Designing a minibinder against cytochrome C

The target was cytochrome C from Pseudomonadota.

Target sequence: MTAVHAQDQHAQHPTSDHDARVVLELTSSERVMILEEMRMFLTGVQKMTGALGQQDMPAVAEAARDMGQKMVHEVPPALRAKLPMEFRQLGFSVHRDFDQIALDADSLKDVSYSLGQLSATLQKCVACHATYQIQTPALNARH

Starting binder sequence: VTLTPEQIARRRALASAYYDLVESGKVTDDEDEEELFEAYMALRDGPKTDEQVEELEEVLARLR

Structure prediction before any mutation:
Amino acid sequence: MTAVHAQDQHAQHPTSDHDARVVLELTSSERVMILEEMRMFLTGVQKMTGALGQQDMPAVAEAARDMGQKMVHEVPPALRAKLPMEFRQLGFSVHRDFDQIALDADSLKDVSYSLGQLSATLQKCVACHATYQIQTPALNARH
Amino acid sequence: VTLTPEQIARRRALASAYYDLVESGKVTDDEDEEELFEAYMALRDGPKTDEQVEELEEVLARLR
Repeated sequence: MTAVHAQDQHAQHPTSDHDARVVLELTSSERVMILEEMRMFLTGVQKMTGALGQQDMPAVAEAARDMGQKMVHEVPPALRAKLPMEFRQLGFSVHRDFDQIALDADSLKDVSYSLGQLSATLQKCVACHATYQIQTPALNARH
Repeated sequence: VTLTPEQIARRRALASAYYDLVESGKVTDDEDEEELFEAYMALRDGPKTDEQVEELEEVLARLR
């Protein structure tokens, strides 16, 4: 064991992290884009659930719109071509769901209905995260 | 603005048609993709008038 890998790499993957999920093959910059999208989803869901708790349906719709097609439009074609078809189809479905939630929050103004839609959409997030993974690039070079 | 049930249904159908076209992969020209995107965003985010509906209908009909 060298001082470099013992000190800096102790937080690396425990044996229980043997992960059979499908690895997305991404460059470092593509990984950053995908991880940023995941943080945008977390922020949007937090805002949407906070607004639901306050019965602020305009704010529900605004948070949902931020997670809709606006997010998809910025995906580079080269990245899109690299992603598995099933990954892409699930991702588009999630963005489509959030645009639908925004429309329905504006028109129906029904907290329980919007919450049910969010729950169904989050099942897709769970399914995707159960199927795919992104690995940290180049951290194993210390060997 | 409060939309009638008919107006809500029409907007839902157009949103569905937009997503179906995008997911089909048929629209490959960058200018056409941008035009379609902007028409959809006007429907989603713009004033709740029939003008946005009619514009998206026209673009969808041309690009399908």

No binding was measured; every structure and outcome described here is a computed prediction.

Round 1 made the swap D20E in the binder's first helix, and the predicted effect on binding was unfavorable. D20 had formed a salt bridge with target R96. Glutamate keeps the charge but carries it one carbon farther out, and the variant could not be placed on the target with confidence. Reach may have mattered as well as charge, though that is only an inference. The starting design remained the parent, meaning the best design so far, on which the next swap was made.

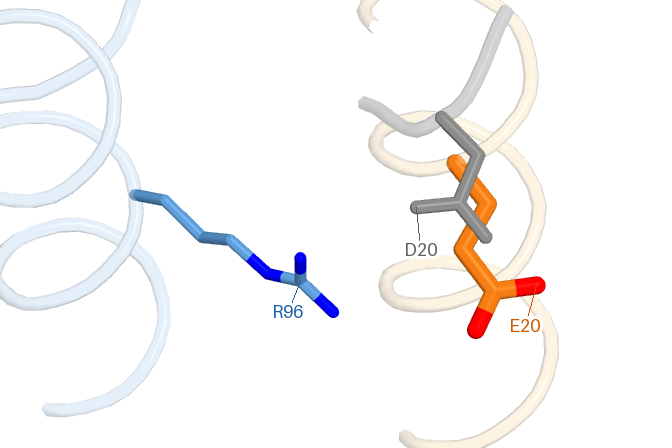
D20E beside target R96, with the old side chain in gray, the new one in orange and the target residue in blue. The close-ups each come from a single predicted structure, whose polar contacts are dashed; the text follows the consensus of the predictions, so the two can differ.

Round 2 tried E34P in the second helix. Basically, the swap pushed predicted binding downward. E34 had made a hydrogen bond to target H73, and the variant gave no reliable bound arrangement. Proline cannot make that side-chain bond, and it also lacks the backbone amide hydrogen that helps hold a helix together, so either loss could have contributed. The parent kept E34.

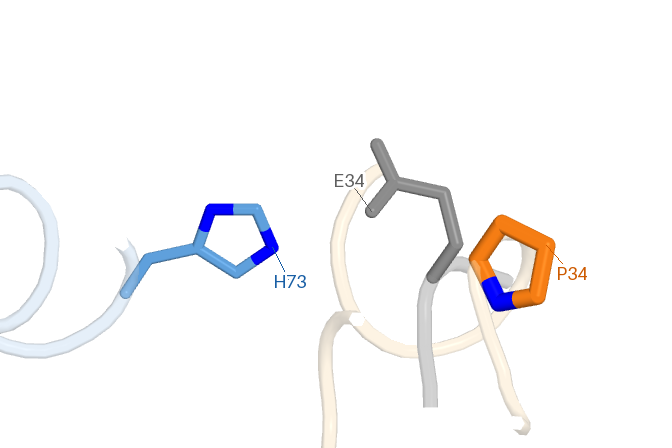
E34P, laid onto the earlier design's pose, with target H73.

Round 3 considered S16E in the first helix, and binding was expected to stay level with the parent. Serine had hydrogen-bonded to target R96, whereas glutamate only grazed target R96 and Q100. An acid near an arginine might look like a ready salt bridge, but none appeared. The swap was not kept.

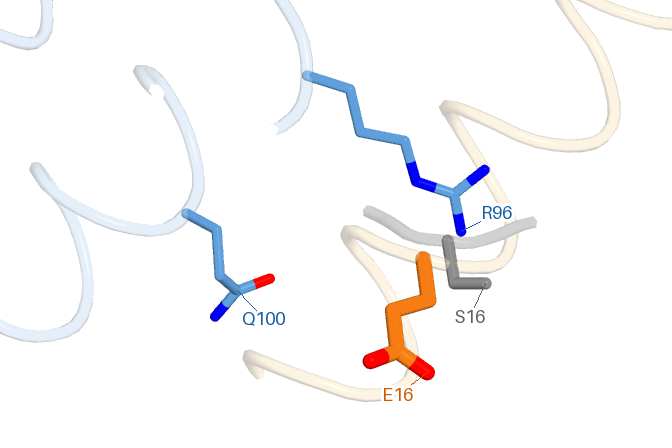
S16E with target R96 and Q100.

In round 4, with Y19H in the first helix, the binder was predicted to hold the target more loosely. Y19 had lain against target Q69, R96 and D99 and hydrogen-bonded to D99. With histidine, the modelled complex was too uncertain to read. The smaller, more polar ring probably filled this space less well, and Y19 stayed.

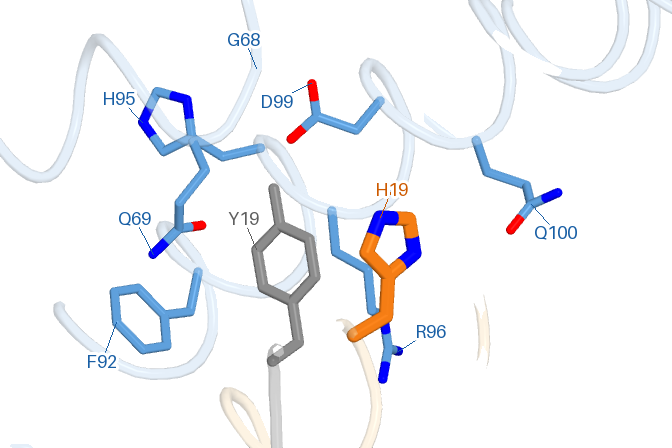
Y19H among target residues including Q69, F92, H95, R96 and D99.

Round 5 set a variant carrying A15V and E23W, both in the first helix, against the parent, and its predicted binding was far superior. A15 had only brushed target L103, while the larger valine rested against target Q100. E23 had touched target F92 and formed a salt bridge with target R96. Tryptophan gave up that bridge but spread across target R88, Q89 and F92. Its broad ring suits both an aromatic neighbor and the carbon stems of long polar side chains.

Contacts also shifted elsewhere. Binder R11 met target L103, and binder R12 gained packing and a backbone hydrogen bond with target Q100. The hydrogen bonds from binder S16 to target R96 and from binder E34 to target H73 disappeared, as did the packing of binder Y19 against target Q69. This round alone could not divide the credit between the swaps, and both passed into the new parent.

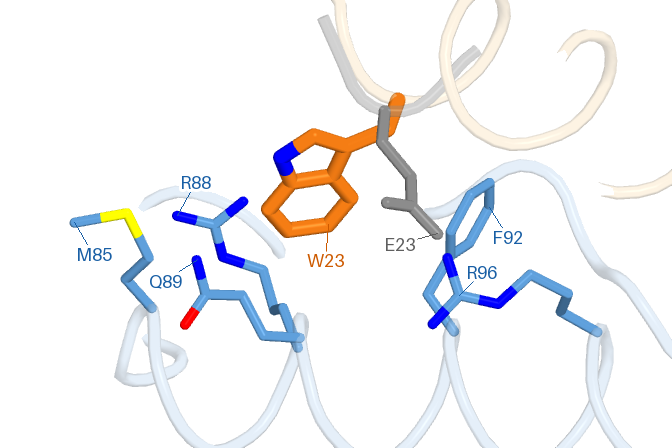
E23W with target M85, R88, Q89, F92 and R96.

Round 6 made the reversal W23E while leaving V15 in place, and the computed effect was unfavorable. Glutamate still touched target F92 but no longer covered target R88 and Q89. Because only position 23 changed, this showed that tryptophan itself contributed, plausibly through its wider contact surface. The parent kept W23.

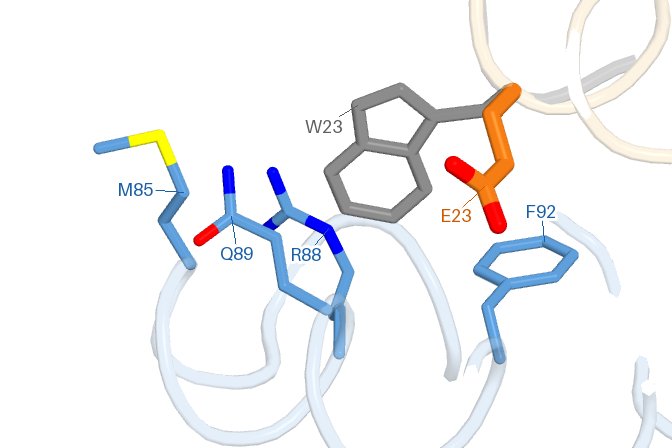
W23E with target M85, R88, Q89 and F92.

Round 7 tried R44Q in the second helix, which basically moved predicted binding nowhere. Arginine had packed against target R65 and D99, with a hydrogen bond to the R65 backbone and a salt bridge to D99. Glutamine retained the packing and a backbone hydrogen bond with R65 but lost the bridge. Nearby, target Q69 gained contact with binder Y19 and lost it with binder M41. The salt bridge seemed dispensable, perhaps because a positive charge so near target R65 also carried a cost. The parent was unchanged.

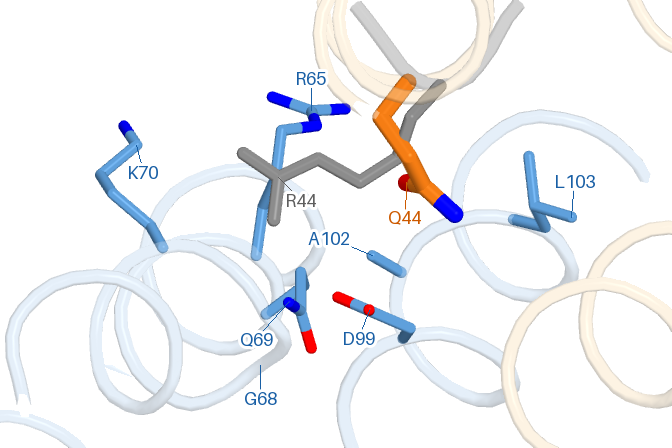
R44Q with target residues including R65, Q69, D99 and L103.

Round 8 combined W23E in the first helix with D45S in the second, and binding was expected to fall far below that of the parent. Position 23 again shrank from covering target R88, Q89 and F92 to touching F92 alone. Both aspartate and serine at position 45 made only glancing contact with target R65, but binder R44 lost its hydrogen bond to that residue's backbone. The drop exceeded that of W23E alone, suggesting that D45S added harm in this setting, possibly by removing a negative charge near the target's arginine. Neither swap was kept.

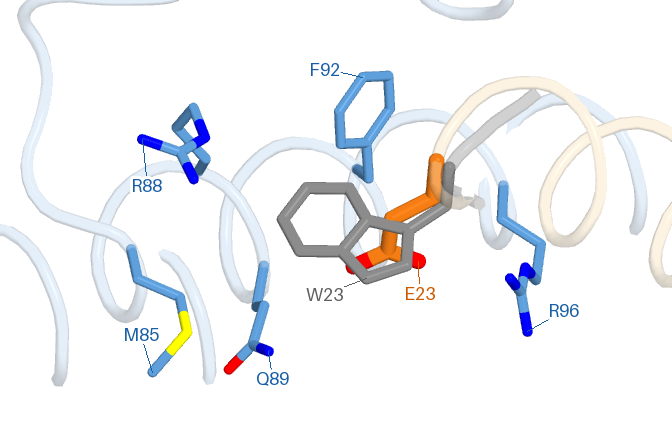
W23E with target M85, R88, Q89, F92 and R96.

In round 9, with R44M in the second helix, the binder was predicted to hold the target more tightly. Methionine lost the salt bridge to target D99, preserved packing against target R65 and D99 and a backbone hydrogen bond with R65, and also reached target L103. That leucine gained contact with binder V15 while losing it with binder R11. Glutamine had removed the charge without benefit, so the likelier explanation was a flexible, nonpolar side chain next to the leucine. M44 was carried forward.

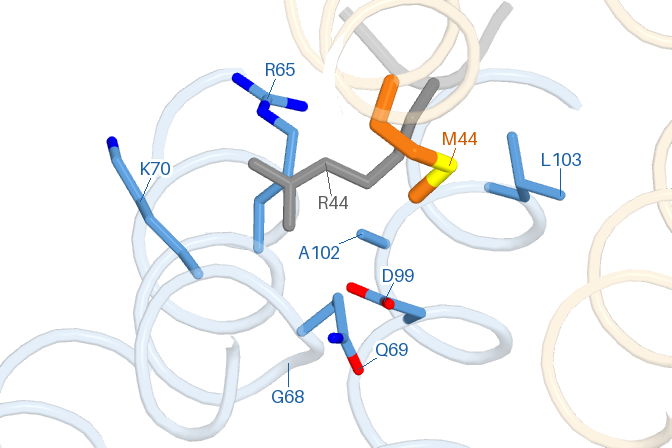
R44M with target residues including R65, D99, A102 and L103.

Round 10 set Y19F, in the first helix, against this parent, and the two were indistinguishable in predicted binding. Tyrosine had hydrogen-bonded to target D99 and to the backbones of target Q69 and H95. Phenylalanine lost those bonds and the packing against D99, yet still nestled among target Q69, F92, H95 and R96. Read alongside Y19H, this suggested that a large, mostly nonpolar ring mattered more than the hydroxyl, whose bonds may only have repaid the cost of leaving water. Y19 was retained.

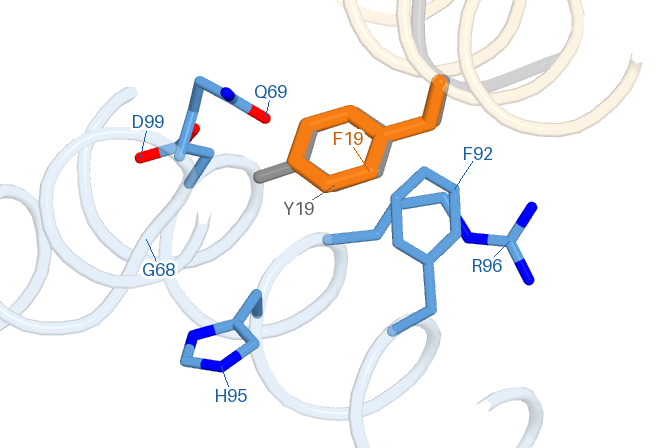
Y19F with target G68, Q69, F92, H95, R96 and D99.

Round 11 made the swap L43F in the second helix, and the predicted effect was favorable. Leucine had made no consistent contact with the target, whereas phenylalanine lay against target L103. The larger ring apparently bridged a gap and covered more of this nonpolar side chain. F43 became part of the parent.

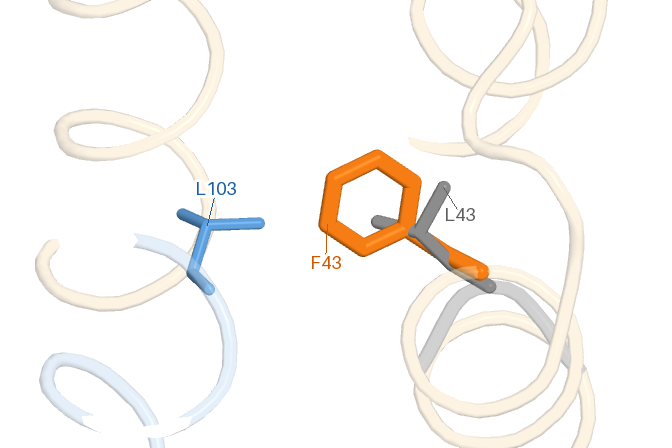
L43F with target L103.

Round 12 tried L3F in the loop before the first helix. Basically, predicted binding did not move. Both leucine and phenylalanine only skimmed target S107, so the added bulk found little to rest against. Elsewhere, binder M41 lost its contact with target Q69. The swap was set aside.

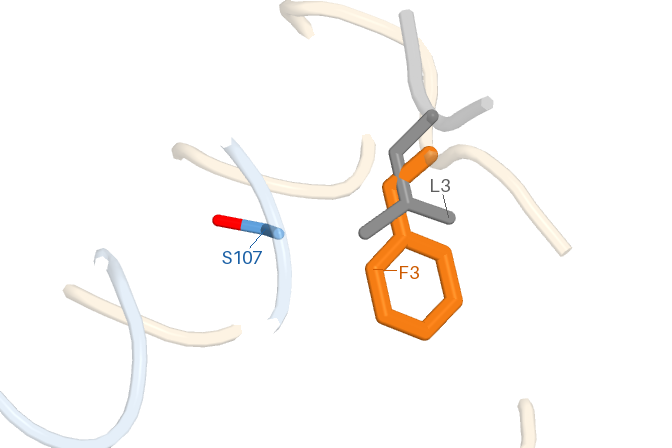
L3F with target S107.

Round 13 considered V15N in the first helix, and binding was expected to match that of the parent. Valine had packed against target Q100 and L103. Asparagine still touched L103 and hydrogen-bonded to Q100, but binder R12 and S16 lost their own hydrogen bonds with that glutamine. Binder L3 also settled against target S107, while binder M41 left target Q69. The gains and losses may have cancelled, and V15 stayed.

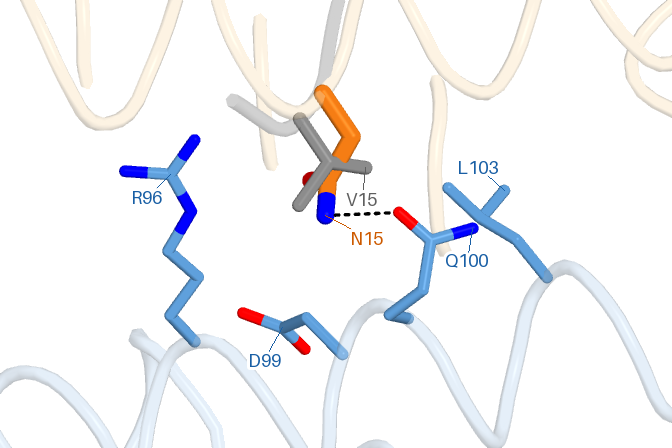
V15N with target R96, D99, Q100 and L103.

In round 14, with R12Y in the first helix and M44V in the second, the binder was predicted to hold the target far more loosely. R12 had formed a salt bridge with target D104, hydrogen-bonded to target Y113 and packed against target Q100. Tyrosine gave these up, keeping the backbone hydrogen bond to Q100 and meeting D104 through packing and a hydrogen bond. M44 had touched target R65 and D99, but the shorter valine reached only R65, and binder D45 lost its salt bridge to that arginine. Lost charge pairing, shorter reach and valine's weaker preference for helices were all plausible causes. Neither swap was tried alone, so neither could be singled out, and both were dropped.

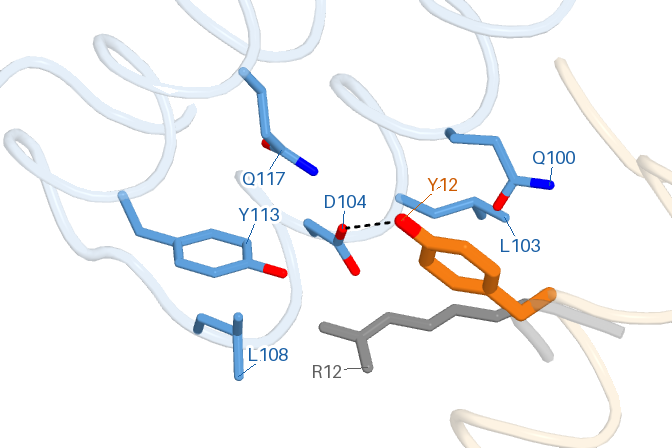
R12Y with target residues including Q100, D104 and Y113.

Round 15 compared L3Y, in the binder's opening loop, with the parent, and predicted binding was about the same. Tyrosine made fuller contact with target S107 than the faint touch of leucine, but this brought no clear benefit. With phenylalanine also neutral, position 3 appeared peripheral, and L3 was kept.

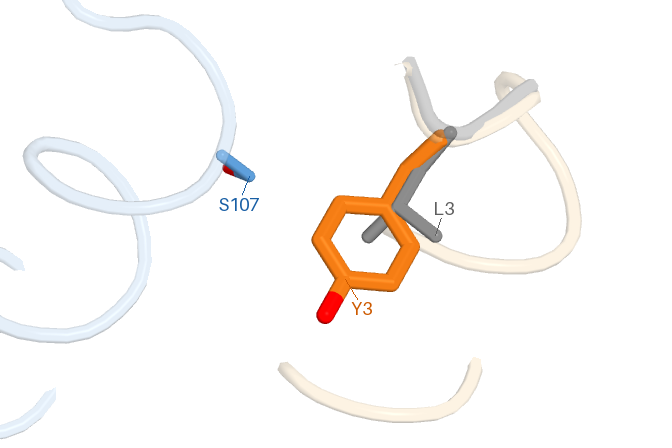
L3Y with target S107.

Round 16 made the swap F43A in the second helix, and the computed effect was strongly unfavorable. Phenylalanine had rested on target L103, while alanine made no lasting target contact. Binder S16 lost its hydrogen bond to target Q100, and binder M41 and M44 lost their packing against target Q69 and R65, respectively. A regained hydrogen bond from binder E34 to target H73 did not compensate. Since neither leucine nor alanine held contact with L103, the ring's reach probably mattered and may have steadied the surrounding interface. F43 stayed.

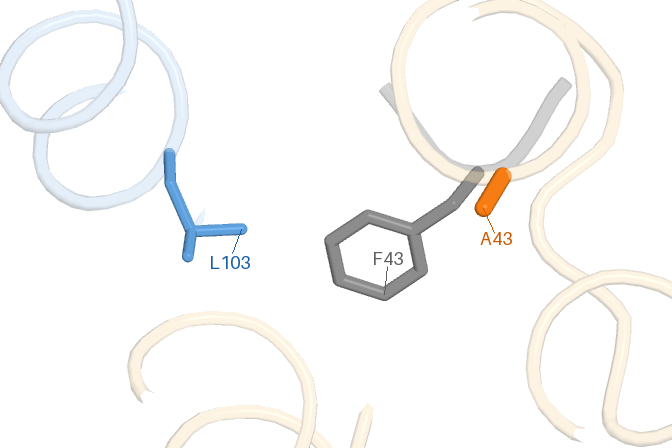
F43A with target L103.

The best design overall was the parent established in round 11, carrying A15V, E23W, L43F and R44M. Its predicted binding was far better than that of the starting design, and its interface was modelled with confidence.

Final binder sequence: VTLTPEQIARRRALVSAYYDLVWSGKVTDDEDEEELFEAYMAFMDGPKTDEQVEELEEVLARLR

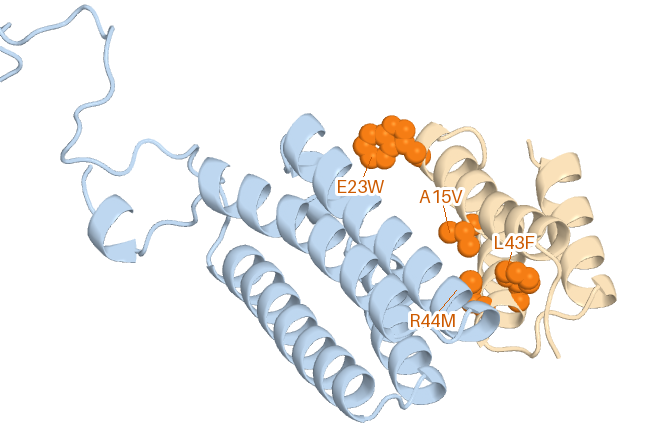
The whole final complex, with the target in pale blue, the binder in pale orange and the side chains that differ from the start as orange spheres.

For this target, the predictions favored large nonpolar side chains placed around target F92 and L103. On the binder, that meant tryptophan at position 23 to span target R88, Q89 and F92, phenylalanine at 43 to reach target L103, and methionine at 44 to lie along target R65 and D99. Binder position 19 was served equally by tyrosine and phenylalanine, and position 15 by valine and asparagine. Around these, the best design held salt bridges from binder R12 to target D104 and from binder D45 to target R65, although the evidence for their value came only from paired swaps. Binder Y18, F37 and Y40 also lined target Q69 but were never varied.

The predictions argued against glutamate at binder position 23, alanine at 43, histidine at 19, proline at 34 and lengthening D20 to glutamate, as well as the pairs R12Y with M44V and W23E with D45S. An aromatic ring at position 3 or an added charge at position 16 brought no predicted gain. Added bulk was favored mainly where it could reach the target's nonpolar side chains.